# Shaping a nanobody against a bacterial SHSP domain

The starting design is a nanobody that lies along a strand of its target, a bacterial SHSP (small heat shock protein) domain-containing protein.

Target sequence: MDDFDRRILEEFKELERQMGRMLRSSSLSRAIPMTSTSGWQPAVDVYETTEDIIVLMDTAGIEIKHLAITAENKRITVEGRRNLPKRGNVCCIHQLEIEMGYFKRTISFPVSVKFSEPAFSCQNGILEIRLPKENKSCSVP

Starting nanobody: EVQLVESGGGVVQPGGSLRLSCVASRIISGINNVAWYRQTPGNQRDWLATIMKDGLKMYADSVKGRFTVSRDNAKNTVYLQMNSLRPEDTALYYCRDRDTDYWGQGTLVTVSS

In silico complex, binder last:
């Protein structure tokens, strides 16, 4: 592993941590996703409707057959691997921003979901996971 | 109509392994998206794992790391590999076609010392 690549990854992780602390005003429950220990982390949005928790994940460049989802009462874990196309005979690198390799992301929610099989779909590189809530309610009126 | 047949159940000691099979009885479109469930007397069926036709796999946390789902599309078969079995895994195991909502008859797994 190149020291240059490692330094870029370290700087990016530090900026993400600093940004999360500033924007969230030290909410401990919201700071948990910032402490990844398993490679890179795909971007995720989590929505709540009256009936469902909806998780959207950016899975561009990830083959569906490499995805594994583990469902729990108040969280899900998604893991997989992103491999980018070969680039031929590279003589130098000018910019590296696209994350690749193994990932494992755990997403928590404040409400219980049913112990049932999640629904999923993937369209245009966005993975949608729907998890029916245990109780029909909405946290925000 | 599509019907599913489970097989591979039996009696095994704690810590042992079994591989269950789920075969489509009709092969016109091949085996589809398949989910595995189990049921103990007096309880509702618990979802365990799902494998989609395109290869995506989903697991309940209770079996993560011990159970692995796989498929062989050429044989119209889905497998559930169960390792490190425990007495609480004793149940009737079902496979279900997610698209047509067909269920198999179940195969019994007994884990006893």
């Amino acid at each position: 592993m190149d020291d240059f690549d490692r330094r870029i990854l370290e700087e990016f992780k530090e900026l993400e941590r600093q940004m999360g602390r500033m924007l969230r005003s030290s909410s401990l429950s919201r700071a948990i996703p910032m402490t990844s220990t398993s490679g890179w982390q795909p971007a995720v949005d989590v929505y709540e409707t009256t009936e469902d928790i909806i998780v959207l994940m950016d899975t561009a460049g990830i083959e569906i057959k490499h995805l594994a989802i583990t469902a729990e009462n108040k969280r899900i874990t998604v893991e997989g691997r992103r491999n980018l196309p070969k680039r031929g005979n590279v003589c130098c690198i000018h910019q590296l921003e696209i994350e690749m390799g193994y990932f494992k992301r755990t997403i928590s929610f404040p409400v219980s979901v049913k112990f049932s099989e999640p629904a999923f779909s993937c369209q245009n590189g966005i993975l949608e996971i729907r998890l029916p809530k245990e109780n029909k309610s909405c946290s925000v009126p | 109509e599509v019907q599913l047949v489970e097989s591979g159940g039996g009696v095994v000691q704690p810590g042992g392994s079994l591989r269950l099979s789920c075969v489509a009885s009709r092969i016109i479109s091949g085996i589809n998206n398949v989910a595995w469930y189990r049921q103990t007397p007096g309880n509702q069926r618990d979802w365990l794992a799902t494998i989609m036709k395109d290869g995506l796999k989903m697991y309940a946390d209770s079996v993560k790391g011990r159970f692995t789902v796989s498929r062989d599309n050429a044989k119209n078969t889905v497998y559930l590999q169960m390792n490190s079995l425990r007495p609480e895994d004793t149940a009737l195991y079902y496979c279900r076609d997610r698209d047509t909502d067909y269920w198999g008859q179940g195969t019994l797994v007994t884990v006893s010392s």

Numbering runs sequentially along each chain, without an antibody scheme. The binder's CDR2 pairs backbone to backbone with target L67, I69 and A71, and rests side chains on a hydrophobic patch around target I64, I69 and F120. In CDR3, R96 and R98 form salt bridges with target E117.

All structures and outcomes here come from a prediction model, and real binding may differ. Every mutation is in the binder and is made on the working design, the best one so far.

## Round 1

Binder L56 touches target I64, L67, I69 and F120, M58 touches target I69 and P118, and R98 pairs with target E117. What do L56N, M58L and R98Q do?

Prediction: Binding is far less likely, and the model cannot place the binder confidently. Losing both a hydrophobic side chain and a charge may be responsible.

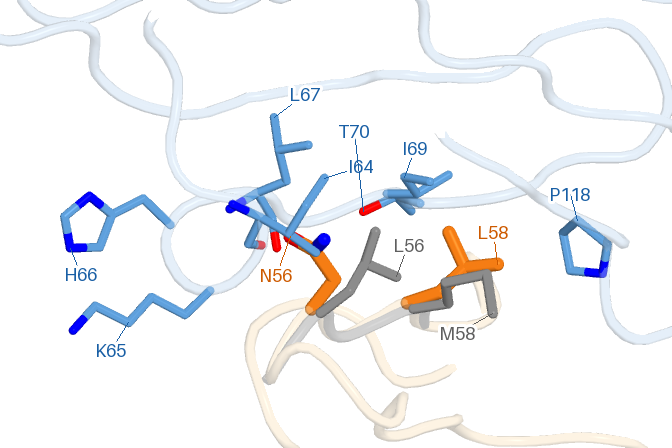
M58L and L56N are overlaid on the earlier pose near target I64, L67, I69 and P118, with old side chains gray, new ones orange and target residues blue. Each close-up shows one of several predicted models, with close polar atoms joined by dashes; a bond that most other predictions lack is treated as absent in the text.

## Round 2

A35 in CDR1 only grazes target E117, the partner of binder R98. How do A35N and R98D fare?

Prediction: The pair is predicted to be damaging. Neither new residue holds a contact, and binder W47 and T50 lose touch with target E117. That glutamate plausibly repels the new aspartate.

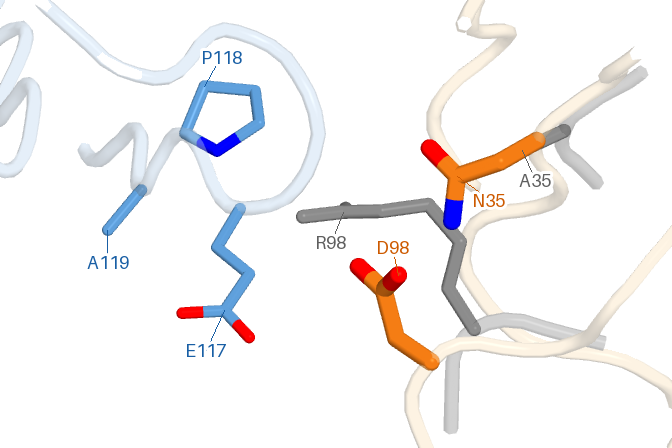
R98D and A35N appear beside target E117, P118 and A119.

## Round 3

In CDR2, M52 rests on target F120, and the Y59 backbone hydrogen-bonds to target I69 and A71. What follows from M52A and Y59G?

Prediction: Modelled binding is stronger, and both mutations join the working design. The smaller residues keep those contacts. Binder N33 and T50 gain contacts with target P118, and binder W47 trades target E117 and P118 for F115, although T50 loses its hydrogen bond to target E117. Less bulk may let the surfaces settle together, but neither mutation is tested alone.

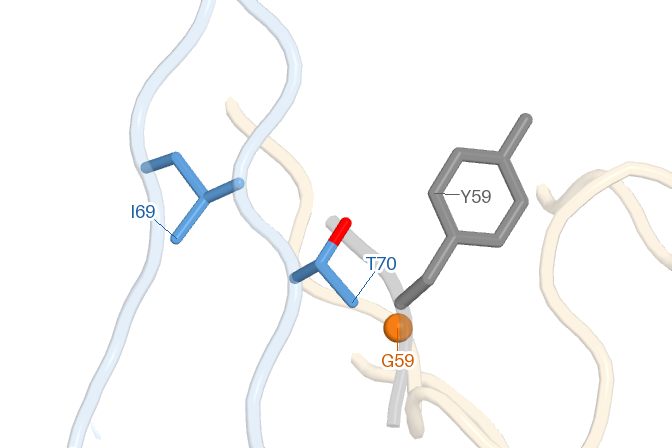
Y59G is shown with target I69 and T70.

## Round 4

Binder G55 brushes target I64, while M58 nestles among target I69, A71, F115, P118, F120 and L131. What is the effect of G55P and M58F?

Prediction: They are predicted to be severely damaging, leaving no reliable pose. A rigid ring may not fit where flexible methionine does, or proline may distort the CDR2 turn.

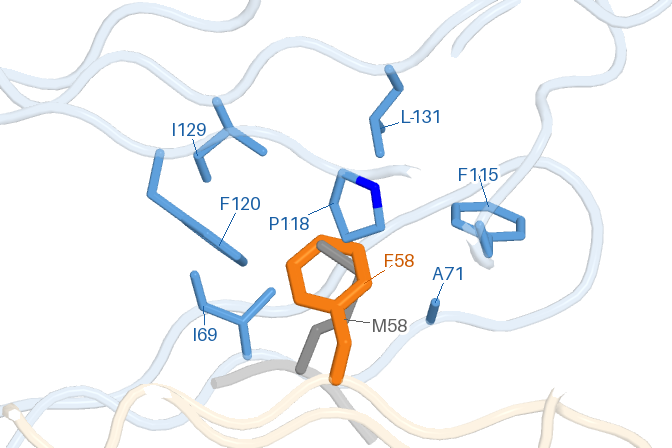
M58F is drawn among target I69, F115, P118, F120 and L131.

## Round 5

Binder L56 now contacts target I64, F120 and L127, K57 skims target I69, and G59 pairs with the target strand. How do L56V, K57R and G59Y compare?

Prediction: Binding is expected to be weaker. R57 hydrogen-bonds to the backbone of target K65 and I69, and Y59 keeps the pairing, but V56 loses target L127. Valine may be too short for the patch.

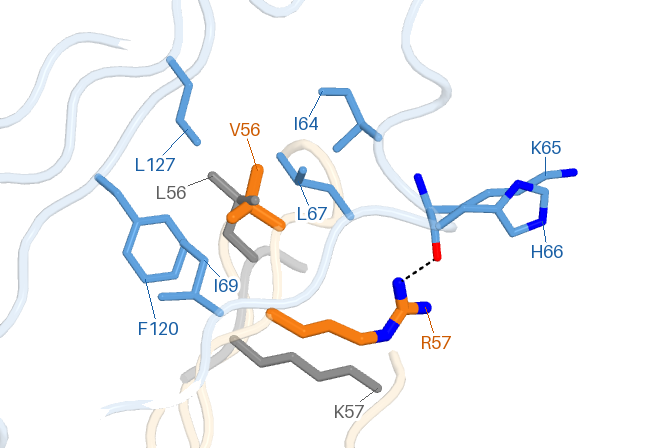
L56V and K57R are shown near target I64, K65, I69, F120 and L127.

## Round 6

With L56 still on target I64, F120 and L127, and G59 bonded to target I69 and A71, what do L56A and G59R bring?

Prediction: By the model, this variant is less likely to bind. The pose shifts, and A56 reaches only target L67 and F120. R59 adds a hydrogen bond to target T70 and a salt bridge to target E79, which apparently cannot make up for the lost leucine.

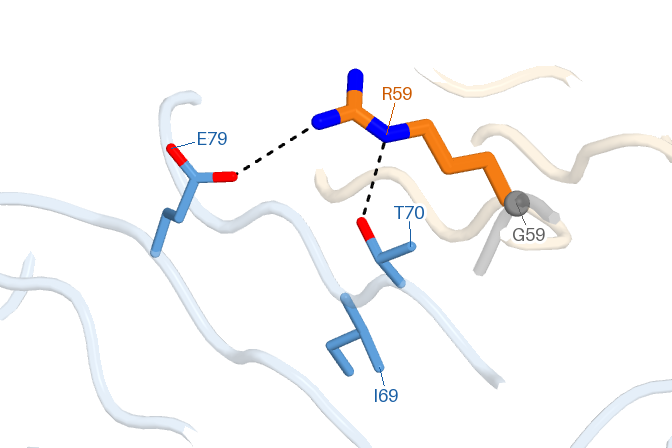
G59R appears with target I69, T70 and E79.

## Round 7

N33 in CDR1 hydrogen-bonds to the backbone of target P118. In CDR2, D54 hardly reaches target I64, and G59 pairs with the target strand. What comes of N33M, D54M and G59Y?

Prediction: Computed binding is much stronger, and all three enter the working design. M33 lies against target P118 and F120, M54 covers target I64, F120 and S121, and Y59 keeps the pairing. Binder L56, K57 and R96 gain contacts with target I69, K65 and E117, respectively. The methionines probably help by replacing polar groups beside a hydrophobic surface, though their contributions are not separated.

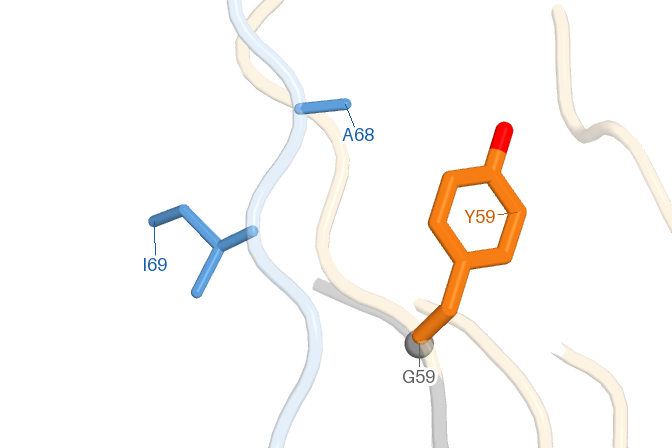
G59Y is shown beside target A68 and I69.

## Round 8

G30 in CDR1 has no lasting contact, M54 covers target I64, F120 and S121, and R98 bonds to target E117 and P118. What happens with G30R, M54G and R98L?

Prediction: The combination is predicted to be damaging. R30 finds no partner, G54 and L98 make only glancing contact, and binder M33, A52 and L56 each lose some packing. Removing the methionine may loosen its neighbours, though the other mutations could contribute.

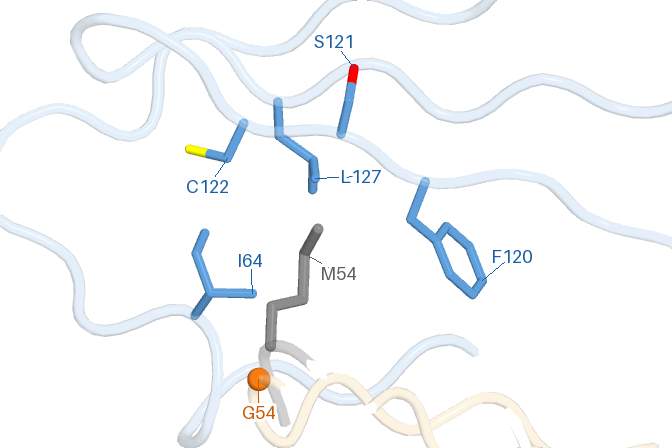
M54G is drawn with target I64, F120 and S121.

## Round 9

Binder L56 sits among target I64, L67, I69, F120 and L127, and K57 hydrogen-bonds to the backbone of target K65 and I69. How do L56Y and K57P fare?

Prediction: The model finds binding far less likely and gives no trustworthy placement. Proline lacks the backbone NH used in strand pairing, and tyrosine may crowd the patch.

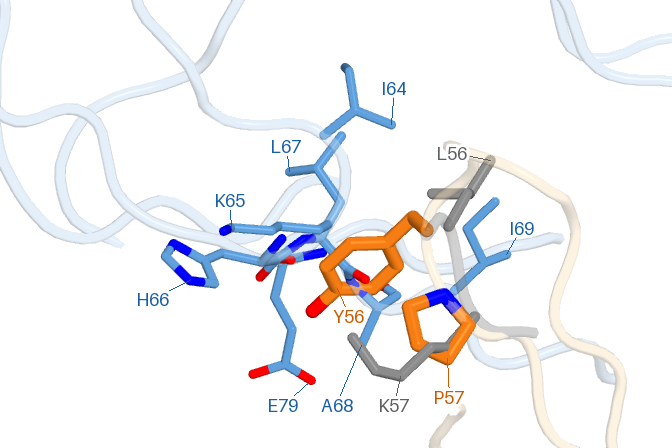
L56Y and K57P are overlaid on the earlier pose near target I64, K65, L67 and I69.

## Round 10

Binder L56 fills the hydrophobic patch, while K57 and Y59 hold the target backbone at K65, I69 and A71. What do L56W, K57R and Y59I do?

Prediction: Expected binding is much weaker, with no dependable pose. Tryptophan's bulk is a plausible cause, but there are no contacts to confirm it.

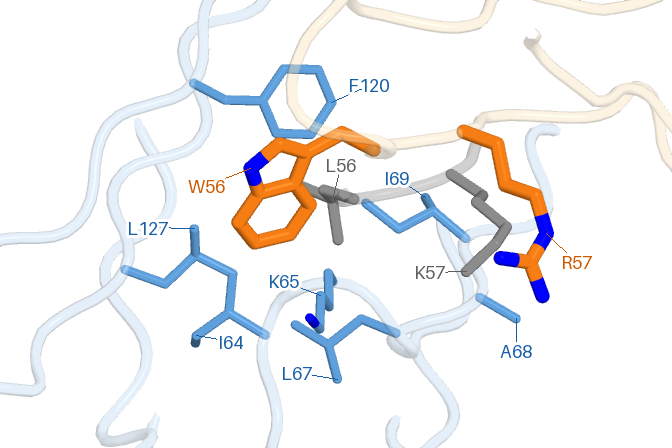
L56W and K57R appear near target I64, L67, I69 and F120.

## Round 11

Binder G55 grazes target I64 and K65, L56 occupies the patch, and Y59 pairs with target I69 and A71. What follows from G55S, L56W and Y59F?

Prediction: This set is predicted to be highly damaging. S55 only brushes target I64, and F59 adds contact with target T70. W56 reaches target C122 but loses I69, and binder M33 and M54 both leave target F120. The large ring may displace its neighbours, outweighing contacts gained elsewhere.

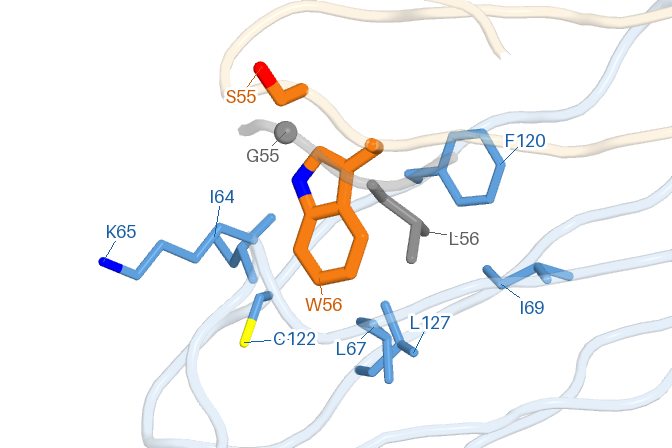
L56W and G55S are shown with target I64, I69, F120 and C122.

## Round 12

Binder L56 has nonpolar partners such as target L67 and F120, and K57 bonds to target K65 and I69. How does the design respond to L56R and K57S?

Prediction: It is much less likely to bind, by the model, which settles on no clear arrangement. Burying arginine's charge in a hydrophobic patch is probably costly.

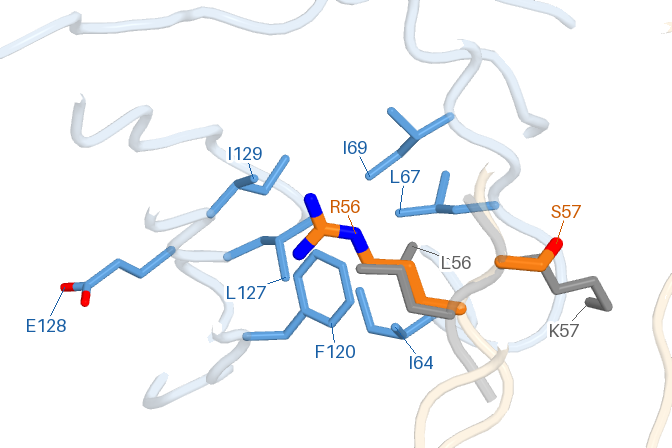
L56R and K57S are overlaid on the earlier pose near target I64, L67, F120 and L127.

## Round 13

I28 in CDR1 makes no stable contact, while R98 has a salt bridge to target E117 and hydrogen bonds to the backbone of target E117 and P118. What do I28T and R98L change?

Prediction: They are predicted to be tolerated, with about the same result, and the working design stays as it is. T28 remains unengaged, and L98 merely skims target S116 and P118. R98 seems dispensable here, perhaps because binder R96 still pairs with target E117. This also points toward M54G as the likelier cause in round 8.

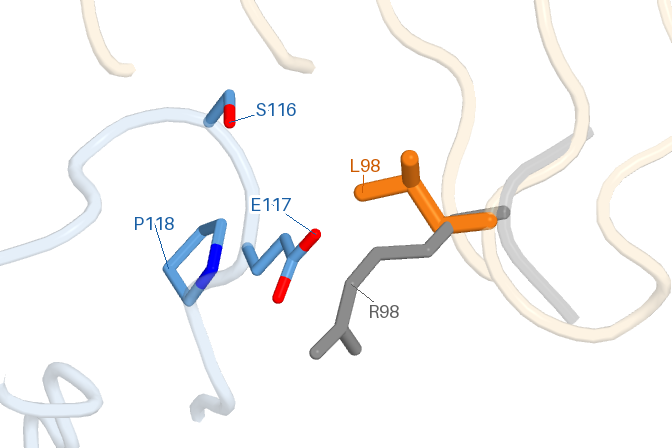
R98L is drawn beside target S116, E117 and P118.

## Round 14

Binder A52 touches target F120, and L56 spans target I64, L67, I69, F120 and L127. What results from A52D and L56A?

Prediction: Modelled binding is weaker. D52 still meets target F120, but A56 retains only target L67 and F120, and binder M33 and M54 lose some packing. An underfilled patch and a charge beside a nonpolar ring could both contribute.

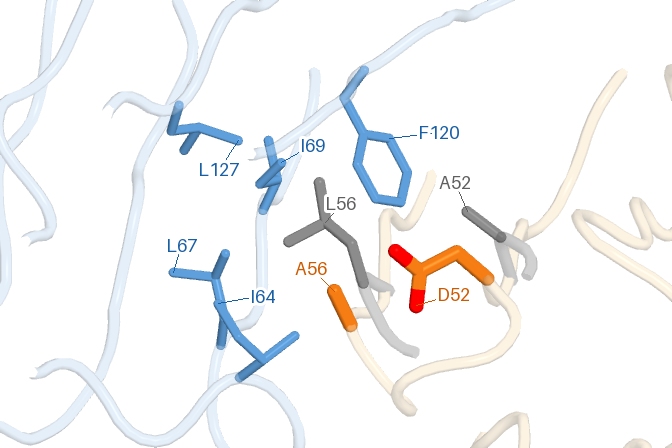
L56A and A52D appear with target I64, L67, I69, F120 and L127.

## Round 15

Binder M33 rests on target P118 and F120, G55 lightly meets target I64 and K65, and Y59 pairs with the target strand. How do M33L, G55R and Y59F fare?

Prediction: The model makes binding less likely. L33 and F59 preserve the earlier contacts, and R55 leans on target K65. However, binder K57 loses its hydrogen bond to that lysine, and binder R96 loses its salt bridge. Replacing glycine may strain the turn.

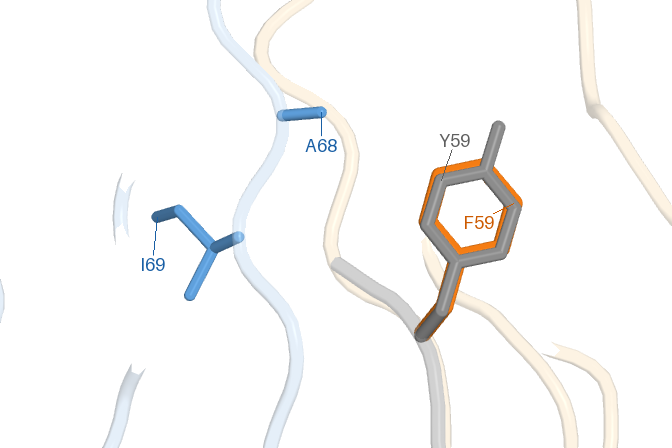
Y59F is shown next to target A68 and I69.

## What this target wants

The best design comes from round 7 and is predicted to bind much more strongly than the start, with a confidently modelled interface. It carries N33M, M52A and D54M, with position 59 back to tyrosine.

Final nanobody: EVQLVESGGGVVQPGGSLRLSCVASRIISGINMVAWYRQTPGNQRDWLATIAKMGLKMYADSVKGRFTVSRDNAKNTVYLQMNSLRPEDTALYYCRDRDTDYWGQGTLVTVSS

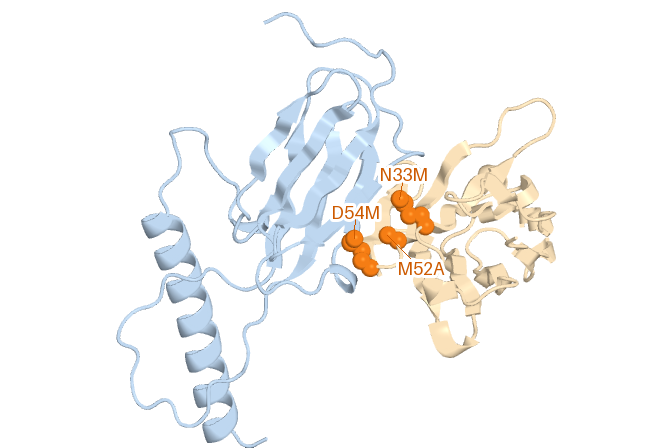
The final complex shows the target in pale blue and the binder in pale orange, with the N33M, M52A and D54M side chains as orange spheres.

The predictions favor a binder that pairs with the target strand and covers the neighbouring hydrophobic patch. Binder positions 57, 59 and 61 supply backbone hydrogen bonds to target I69 and A71, and several different side chains at 59 preserve them. L56 and M58 carry the central packing, with flexible, nonpolar M33 and M54 and a small A52 gathered around target F120. Binder R96 and R98 complement target E117, although leucine is tolerated at 98.

The predictions also favor keeping leucine at binder position 56 and glycine at 55: every variant replacing either fares worse, though always alongside other mutations. With the same caution, they argue against proline at 57, an aromatic ring at 58, glycine at 54, and aspartate at 52 or 98. In these models, extra polar contacts at the rim do not compensate for poorer packing on the hydrophobic patch.